# Minibinder variants against a transposase InsH domain protein

The target is the transposase InsH N-terminal domain-containing protein from Eubacteriales.

Target sequence: MAFVPNKNQQMILTDHLFHLTEHEQRFLDQSWAKTFADHVFPAIDENIFSVLYSDKASRPNTPVNVIVGALILKEALGDTDEELVQALMFDIHYQYALHTTSFQEQPLSDRTLSRFRARCLAYETETEIDLVHECVTKLAKEVSEFMGITPNMQRMDSFMIAASIRNLAMLELF

Starting binder sequence: SKAARVGELLKQTLQAIEEGDPEKAAELLAQANSAHQDFVEFVRNGGSENPSEDKMKLIFYYAIQIKLELEIEELIEEQQ

Folding the sequences together gives this model.
């Protein structure tokens, strides 16, 4: 009669993995990364940017929601592009915030960021459509829904992508 | 504290928006942006006693700054 593993052994293995990451998960649950992972990152609508890519083969290696989320973190935390790229490789907070899991994924590069910014600007020049503004507006609406349910989210609006693309020019308009 | 400075300026910005004064709101928001950068440097240079909590505040305050910028733009459009 063959030994049949029971669900308790799978639960024990899962508990062991959660025990090893449970310590890290506890630090993450008490950190800024948890709030970002739960409330900001899922609200990014990457489909707004689908017009920048003519087919699947021309899409960047890094998903657009990860690019957008990374740019939000960069501006909020004061990283340079290089520091952001290094954090995506080595900082579990950044990986957790952006729903990425390991060093095994292709890291976002300075060139990836620069190319994304250039695509957005080229599209706006050609069509007069500001995709970043549309993304910001939609994200603000979805975050406002969370803010109505969770008071701590009332400060979670964002749009460092607009700031990244238009940098100090947005501040000078005031 | 650095965090308190940013928060206070953001509150004043919101109050100016609620008063219907977009020029005052824009001036206060510019001050909040400057204070936020100062807070960023404070945290990055190791001044913060609780960097994880302060980074959470940096993310929230930055998001609020962007939201208030959009609200100021909307207020200007409504008055035109």
């Amino acid at each position: 009669m063959a030994f049949v593993p029971n669900k308790n052994q799978q639960m024990i293995l899962t508990d062991h993995l959660f025990h090893l990451t449970e310590h890290e998960q506890r630090f993450l649950d008490q950190s800024w990364a948890k709030t970002f992972a739960d409330h900001v990152f899922p609200a990014i609508d990457e489909n707004i940017f689908s017009v920048l890519y003519s087919d699947k083969a021309s899409r960047p290696n890094t998903p657009v929601n990860v690019i957008v989320g990374a740019l939000i973190l960069k501006e909020a935390l004061g990283d340079t592009d290089e520091e952001l790229v290094q954090a995506l490789m080595f900082d579990i907070h950044y990986q957790y915030a952006l729903h990425t899991t390991s060093f095994q994924e292709q890291p976002l590069s300075d060139r990836t960021l620069s190319r994304f910014r250039a695509r957005c600007l080229a599209y706006e020049t050609e069509t007069e459509i500001d995709l970043v503004h549309e993304c910001v507006t939609k994200l603000a609406k979805e975050v406002s829904e969370f803010m109505g349910i969770t008071p701590n989210m009332q400060r979670m609006d964002s749009f460092m992508i607009a700031a990244s693309i238009r940098n100090l020019a947005m501040l000078e308009l005031f | 504290s650095k965090a308190a400075r940013v928060g206070e300026l953001l509150k004043q910005t919101l109050q100016a928006i609620e008063e219907g004064d977009p020029e005052k709101a824009a001036e206060l928001l510019a001050q909040a942006n400057s204070a936020h950068q100062d807070f960023v440097e404070f945290v990055r240079n190791g001044g913060s006693e609780n960097p994880s909590e302060d980074k959470m505040k940096l993310i929230f305050y930055y998001a609020i700054q962007i939201k208030l910028e959009l609200e100021i733009e909307e207020l200007i459009e409504e008055q035109q």

All structures and binding outcomes here come from computed models of the complex, not from measurements.

## 1. Phe60Ala

What does trimming binder Phe60, in helix 3, to alanine do?

Result: Predicted affinity is about the same, so the starting design remains the parent sequence. The phenyl ring rests against target Thr35, whereas alanine only grazes target Met147. The binder shifts and its His36 meets target Ala76, which may offset the loss.

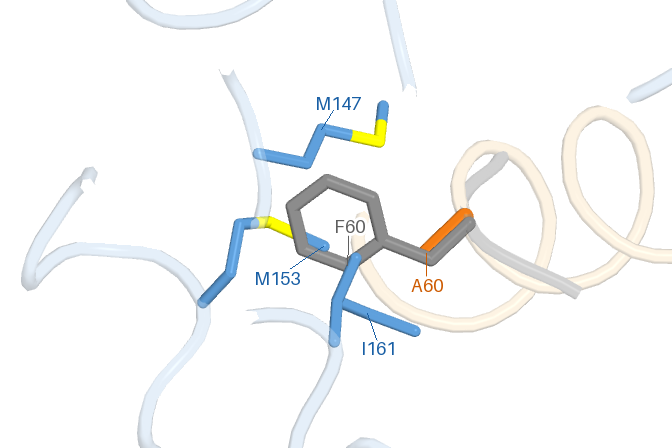
Phe60Ala near target Met147, Met153 and Ile161, with the old side chain gray, the new one orange and target residues blue. In every panel, a dashed line is a polar contact in that particular model; a bond that most other predictions lack is treated as absent in the text.

## 2. Leu58Tyr

How does tyrosine fare in place of binder Leu58, in helix 3?

Result: The variant ranks far worse and is dropped. Leucine packs against target Leu77; with tyrosine, the binder cannot be reliably placed. A larger ring with a polar tip probably fits this aliphatic contact poorly.

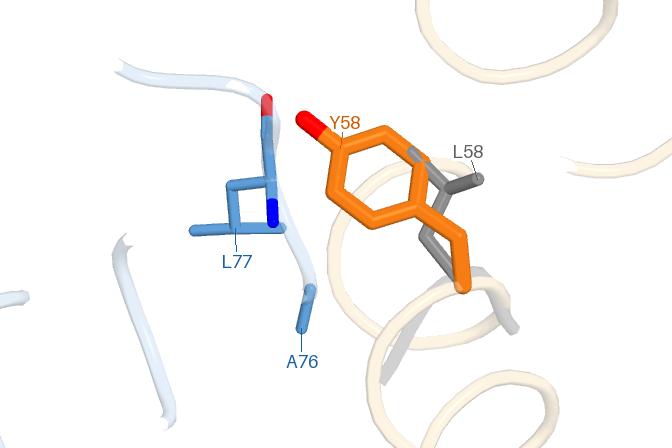
Leu58Tyr beside target Ala76 and Leu77.

## 3. Tyr62Phe

What follows from removing the hydroxyl of binder Tyr62, in helix 3?

Result: The prediction is roughly level, and the parent sequence stays. Tyrosine lies against target Glu75 and Ala76, while phenylalanine meets target Ile72 in a shifted pose. The hydroxyl appears dispensable here.

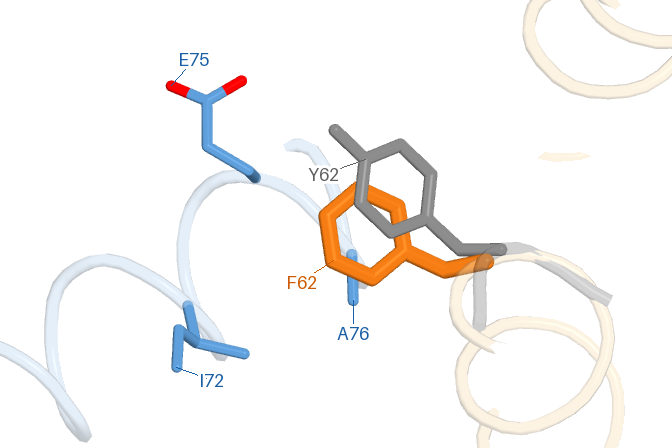
Tyr62Phe with target Ile72, Glu75 and Ala76.

## 4. Glu73Ile

What happens when binder Glu73, late in helix 3, becomes isoleucine?

Result: The mutation is computed to be unfavorable and is not kept. Glutamate has no consistent target partner, yet the variant's placement becomes uncertain. No lost contact explains this, though trading a charge for a β-branched hydrophobe may unsettle the helix.

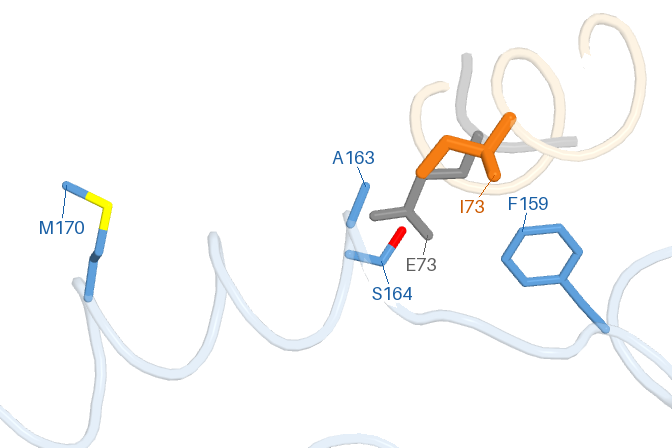
Glu73Ile with target Phe159, Ala163, Ser164 and Met170.

## 5. Glu69Ile

How does the same exchange play out one turn earlier, at binder Glu69?

Result: This variant comes out behind in the prediction, so Glu69 stays. The glutamate holds no steady contact with the target, and isoleucine leaves no dependable model of the complex. The contacts offer no explanation.

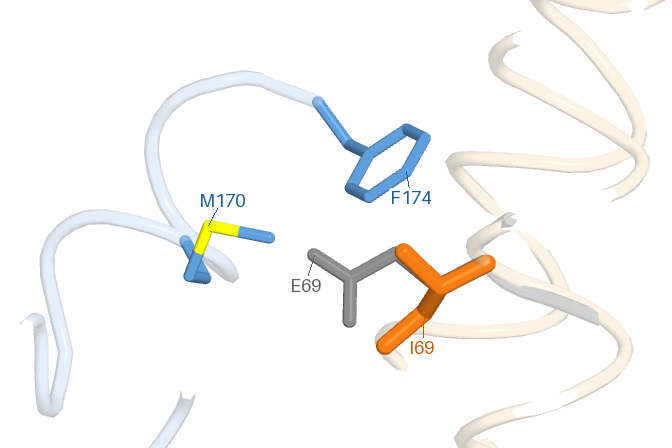
Glu69Ile near target Met170 and Phe174.

## 6. Glu69Trp

What does a large aromatic side chain do at binder position 69?

Result: Predicted affinity is far lower with tryptophan, and the parent sequence stands. Again the binding arrangement is unresolved, although no regular glutamate contact is lost. Both hydrophobic replacements fall behind, suggesting a preference for a polar or charged residue.

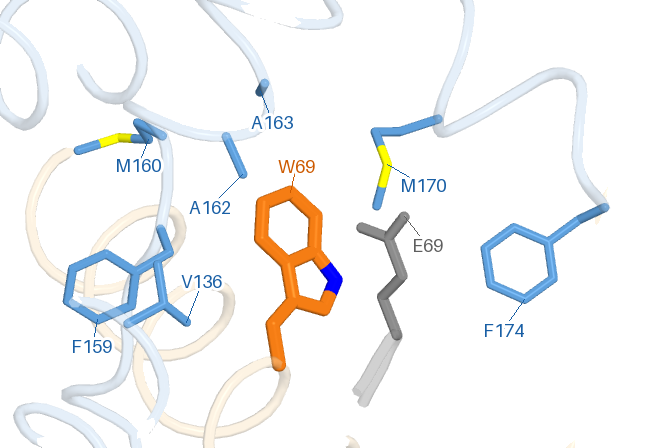
Glu69Trp with target residues including Val136, Phe159, Met170 and Phe174.

## 7. Phe60Thr

How does small, polar threonine compare with binder Phe60?

Result: It ranks about the same and is not adopted. The pose moves, and contact with target Thr35 gives way to contact with target Met156. Together with the alanine variant, this suggests the ring contributes little in this parent sequence.

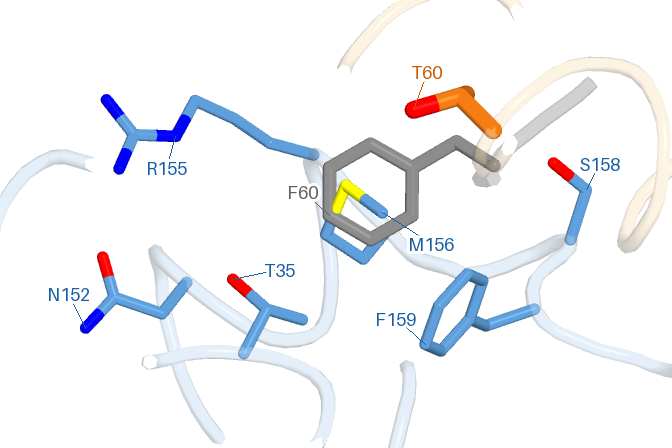
Phe60Thr with target residues including Thr35, Met156 and Phe159.

## 8. Ala26Glu

What comes of placing a negative charge at binder Ala26, in helix 2?

Result: Glutamate is predicted to boost binding, and Ala26Glu enters the parent sequence. Neither residue touches the target consistently, so direct contacts do not explain the gain. The pose shifts, and the effect may be indirect, through overall charge or the binder's fold.

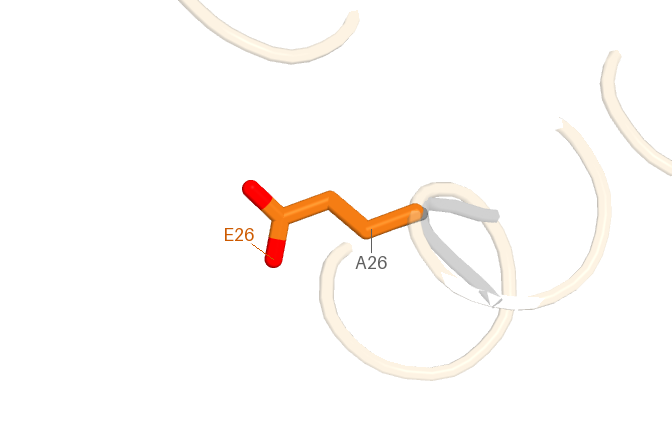
Ala26Glu, with no target residue close enough to be drawn.

## 9. Glu8Asn

Does it matter if binder Glu8, in helix 1, becomes neutral asparagine?

Result: The variant ranks worse than the new parent sequence and is set aside. The binder repositions, but neither side chain has a lasting target contact to account for the decline. Asparagine's weaker helix preference is one possible cause.

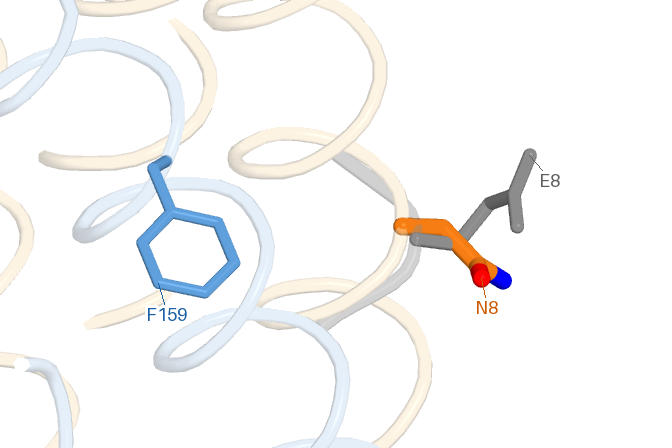
Glu8Asn near target Phe159.

## 10. Ile59Leu

What is the effect of swapping binder Ile59, in helix 3, for its isomer leucine?

Result: The swap is predicted to diminish binding sharply, so Ile59 is retained. Isoleucine nestles against target Trp32, Phe36 and Leu77, while the leucine variant has no trustworthy pose. Since size and hydrophobicity hardly change, this patch probably selects for side-chain shape.

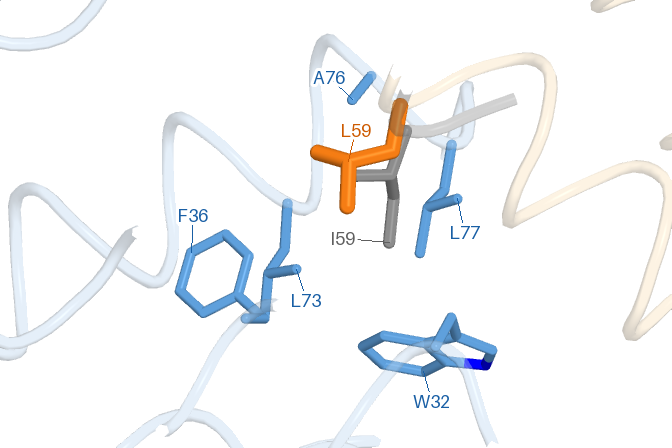
Ile59Leu among target Trp32, Phe36, Leu73, Ala76 and Leu77.

## 11. Glu8Asp

What if binder Glu8 keeps its charge but is shortened to aspartate?

Result: Predicted affinity is lower, and glutamate stays. Neither residue engages the target steadily. A shift brings binder Leu14 onto target Met153 and binder Ile64 onto target Ile149, without net benefit. Aspartate and asparagine both form helices less readily than glutamate, which could explain both outcomes.

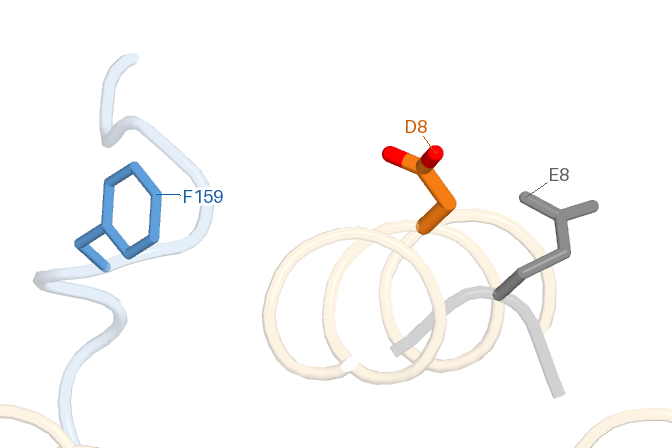
Glu8Asp near target Phe159.

## 12. Ala63Lys

How does the design respond to lysine at binder Ala63, midway along helix 3?

Result: It comes out far behind in the prediction, and the mutation is discarded. Alanine just brushes target Ala140 and Val143; with lysine, no clear binding mode emerges. Burying a charge against these nonpolar residues is likely to be costly.

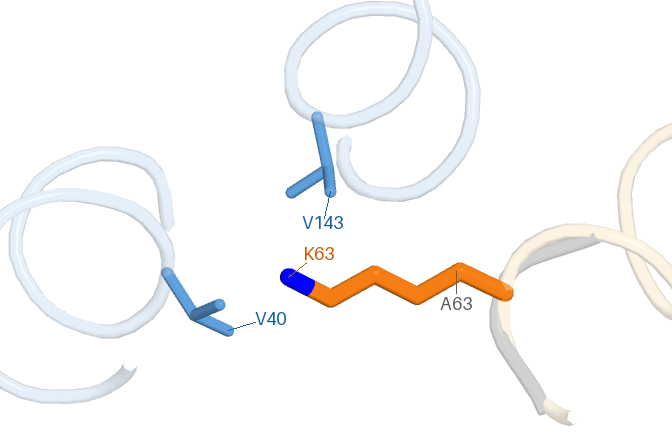
Ala63Lys beside target Val40 and Val143.

## 13. Met56Trp

What does tryptophan do in place of binder Met56, in helix 3?

Result: It is computed to be strongly unfavorable, leaving the parent sequence unchanged. Methionine leans on target Trp32, and the variant cannot be positioned with any certainty. A flexible chain may fit where a rigid double ring cannot.

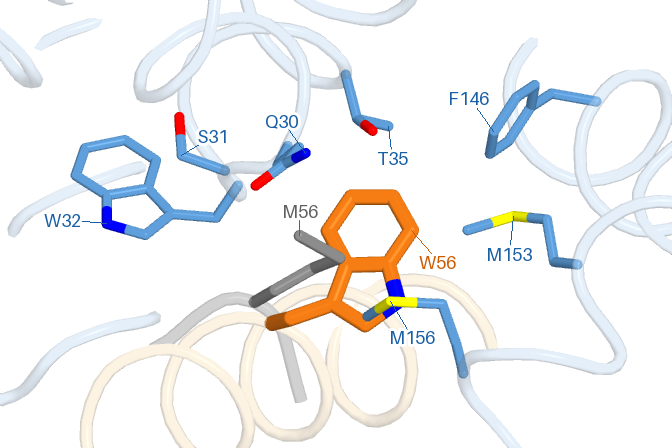
Met56Trp with target residues including Ser31, Trp32 and Thr35.

## 14. Lys67Tyr

What happens when binder Lys67, in helix 3, becomes tyrosine?

Result: Predicted affinity is higher, and the parent sequence becomes Ala26Glu/Lys67Tyr. Lysine contacts target Ser144 and Asn167. Tyrosine keeps only Ser144, but the pose adjusts and binder Ile64 gains target Ile149. The benefit may come partly from this neighboring hydrophobic packing.

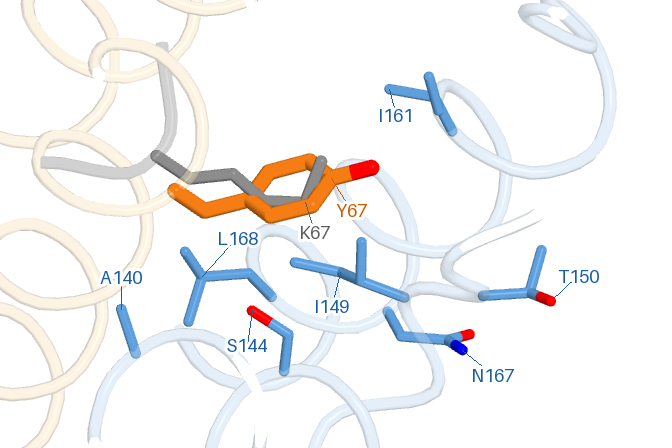
Lys67Tyr with target residues including Ser144, Ile149 and Asn167.

## 15. Ala4Glu

How does glutamate fare at binder Ala4, early in helix 1?

Result: The variant ranks worse and is not carried forward. Position 4 has no persistent target contact before or after. The binder moves and its Leu14 picks up target Met156, which leaves the decline unexplained.

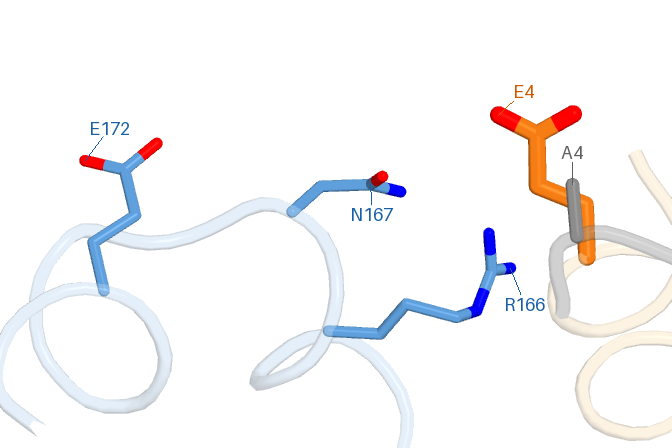
Ala4Glu near target Arg166, Asn167 and Glu172.

## 16. Ile64Val

What does shortening binder Ile64, in helix 3, by one carbon do?

Result: Valine is predicted to diminish binding, so isoleucine remains. Ile64 reaches target Met147 and Ile149, whereas valine maintains no target contact. The extra carbon seems necessary to span the gap to this hydrophobic surface.

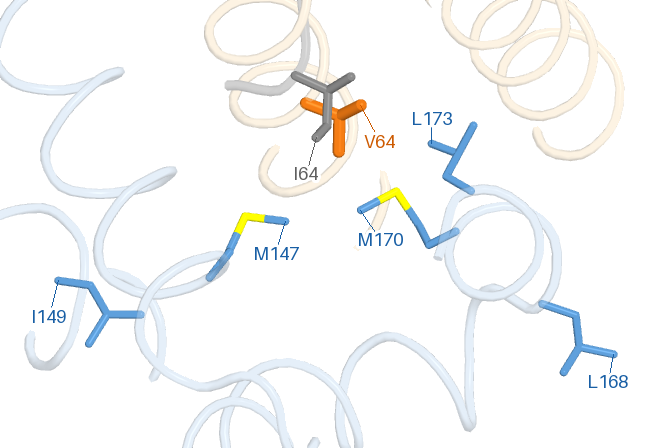
Ile64Val with target residues including Met147 and Ile149.

## 17. Ala63Leu

How does leucine compare with alanine at binder position 63?

Result: Leucine comes out far ahead in the prediction and joins the parent sequence. In the preceding parent, alanine contacts only target Val143; leucine also reaches target Val40 and Ala140. As the pose shifts, binder Ile59 gains target Ala76 and binder Phe60 gains target Val40. Leucine probably fills a nonpolar hollow, which suggests that lysine's difficulty lies more in charge than in bulk.

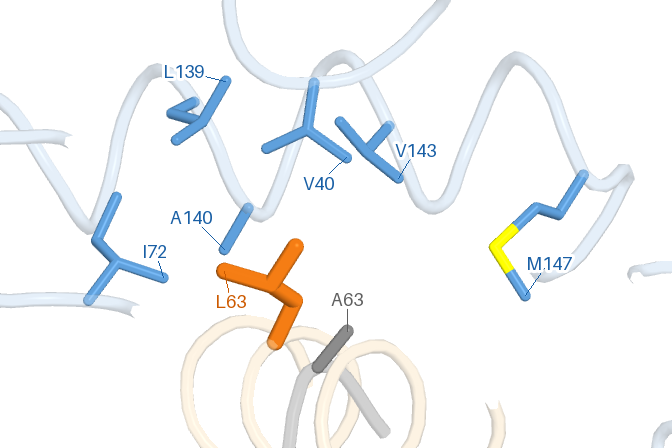
Ala63Leu among target residues including Val40, Ala140 and Val143.

## What the target wants from a binder

The best variant is Ala26Glu/Ala63Leu/Lys67Tyr, which ranks far better than the start and has a well-defined predicted interface.

Final sequence: SKAARVGELLKQTLQAIEEGDPEKAEELLAQANSAHQDFVEFVRNGGSENPSEDKMKLIFYYLIQIYLELEIEELIEEQQ

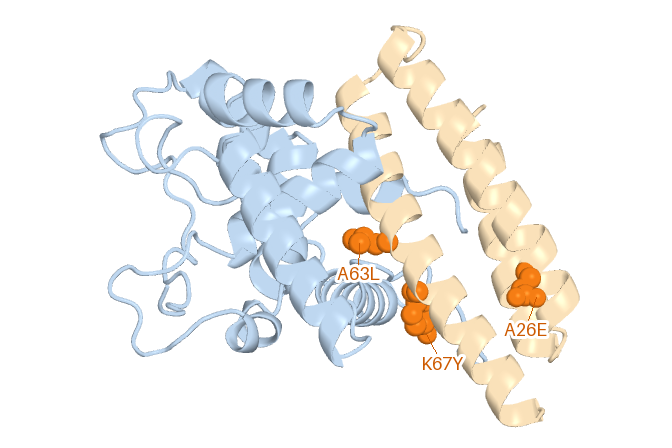
The whole final complex, with the target pale blue, the binder pale orange and side chains that differ from the start as orange spheres.

The predictions favor a largely hydrophobic face on binder helix 3. At its center, position 63 does best with leucine against target Val40, Ala140 and Val143. Isoleucine is preferred at binder position 59, against target Trp32, Phe36, Leu73, Ala76 and Leu77, and at position 64, against target Met147 and Ile149. Binder Met56 and Leu58 cover target Trp32 and Leu77 respectively.

Tyrosine is favored over lysine at binder position 67, and in the final model it lies along target Ala140, Lys141, Ser144 and Ile149 through Pro151. Binder Phe60 and Tyr62 also pack in that interface; their tolerance of substitution is tested only in the starting sequence.

Other modelled contacts surround this face, though no variant tests them. Binder Arg44 forms salt bridges with target Asp79 and Glu83 and a hydrogen bond to the backbone of target Gly78. Target Glu172 pairs with binder Lys57, and its backbone hydrogen-bonds to binder Tyr61. Binder Leu14, Ile17 and Glu18 gather around target Pro151.

The predictions argue against bulky aromatics at binder positions 56 and 58, altered branching at 59, lysine at 63 and a shorter chain at 64. Away from the steady contacts, they favor alanine at 4 and glutamate at 8, 26, 69 and 73, so a position without a target partner is not necessarily free to change.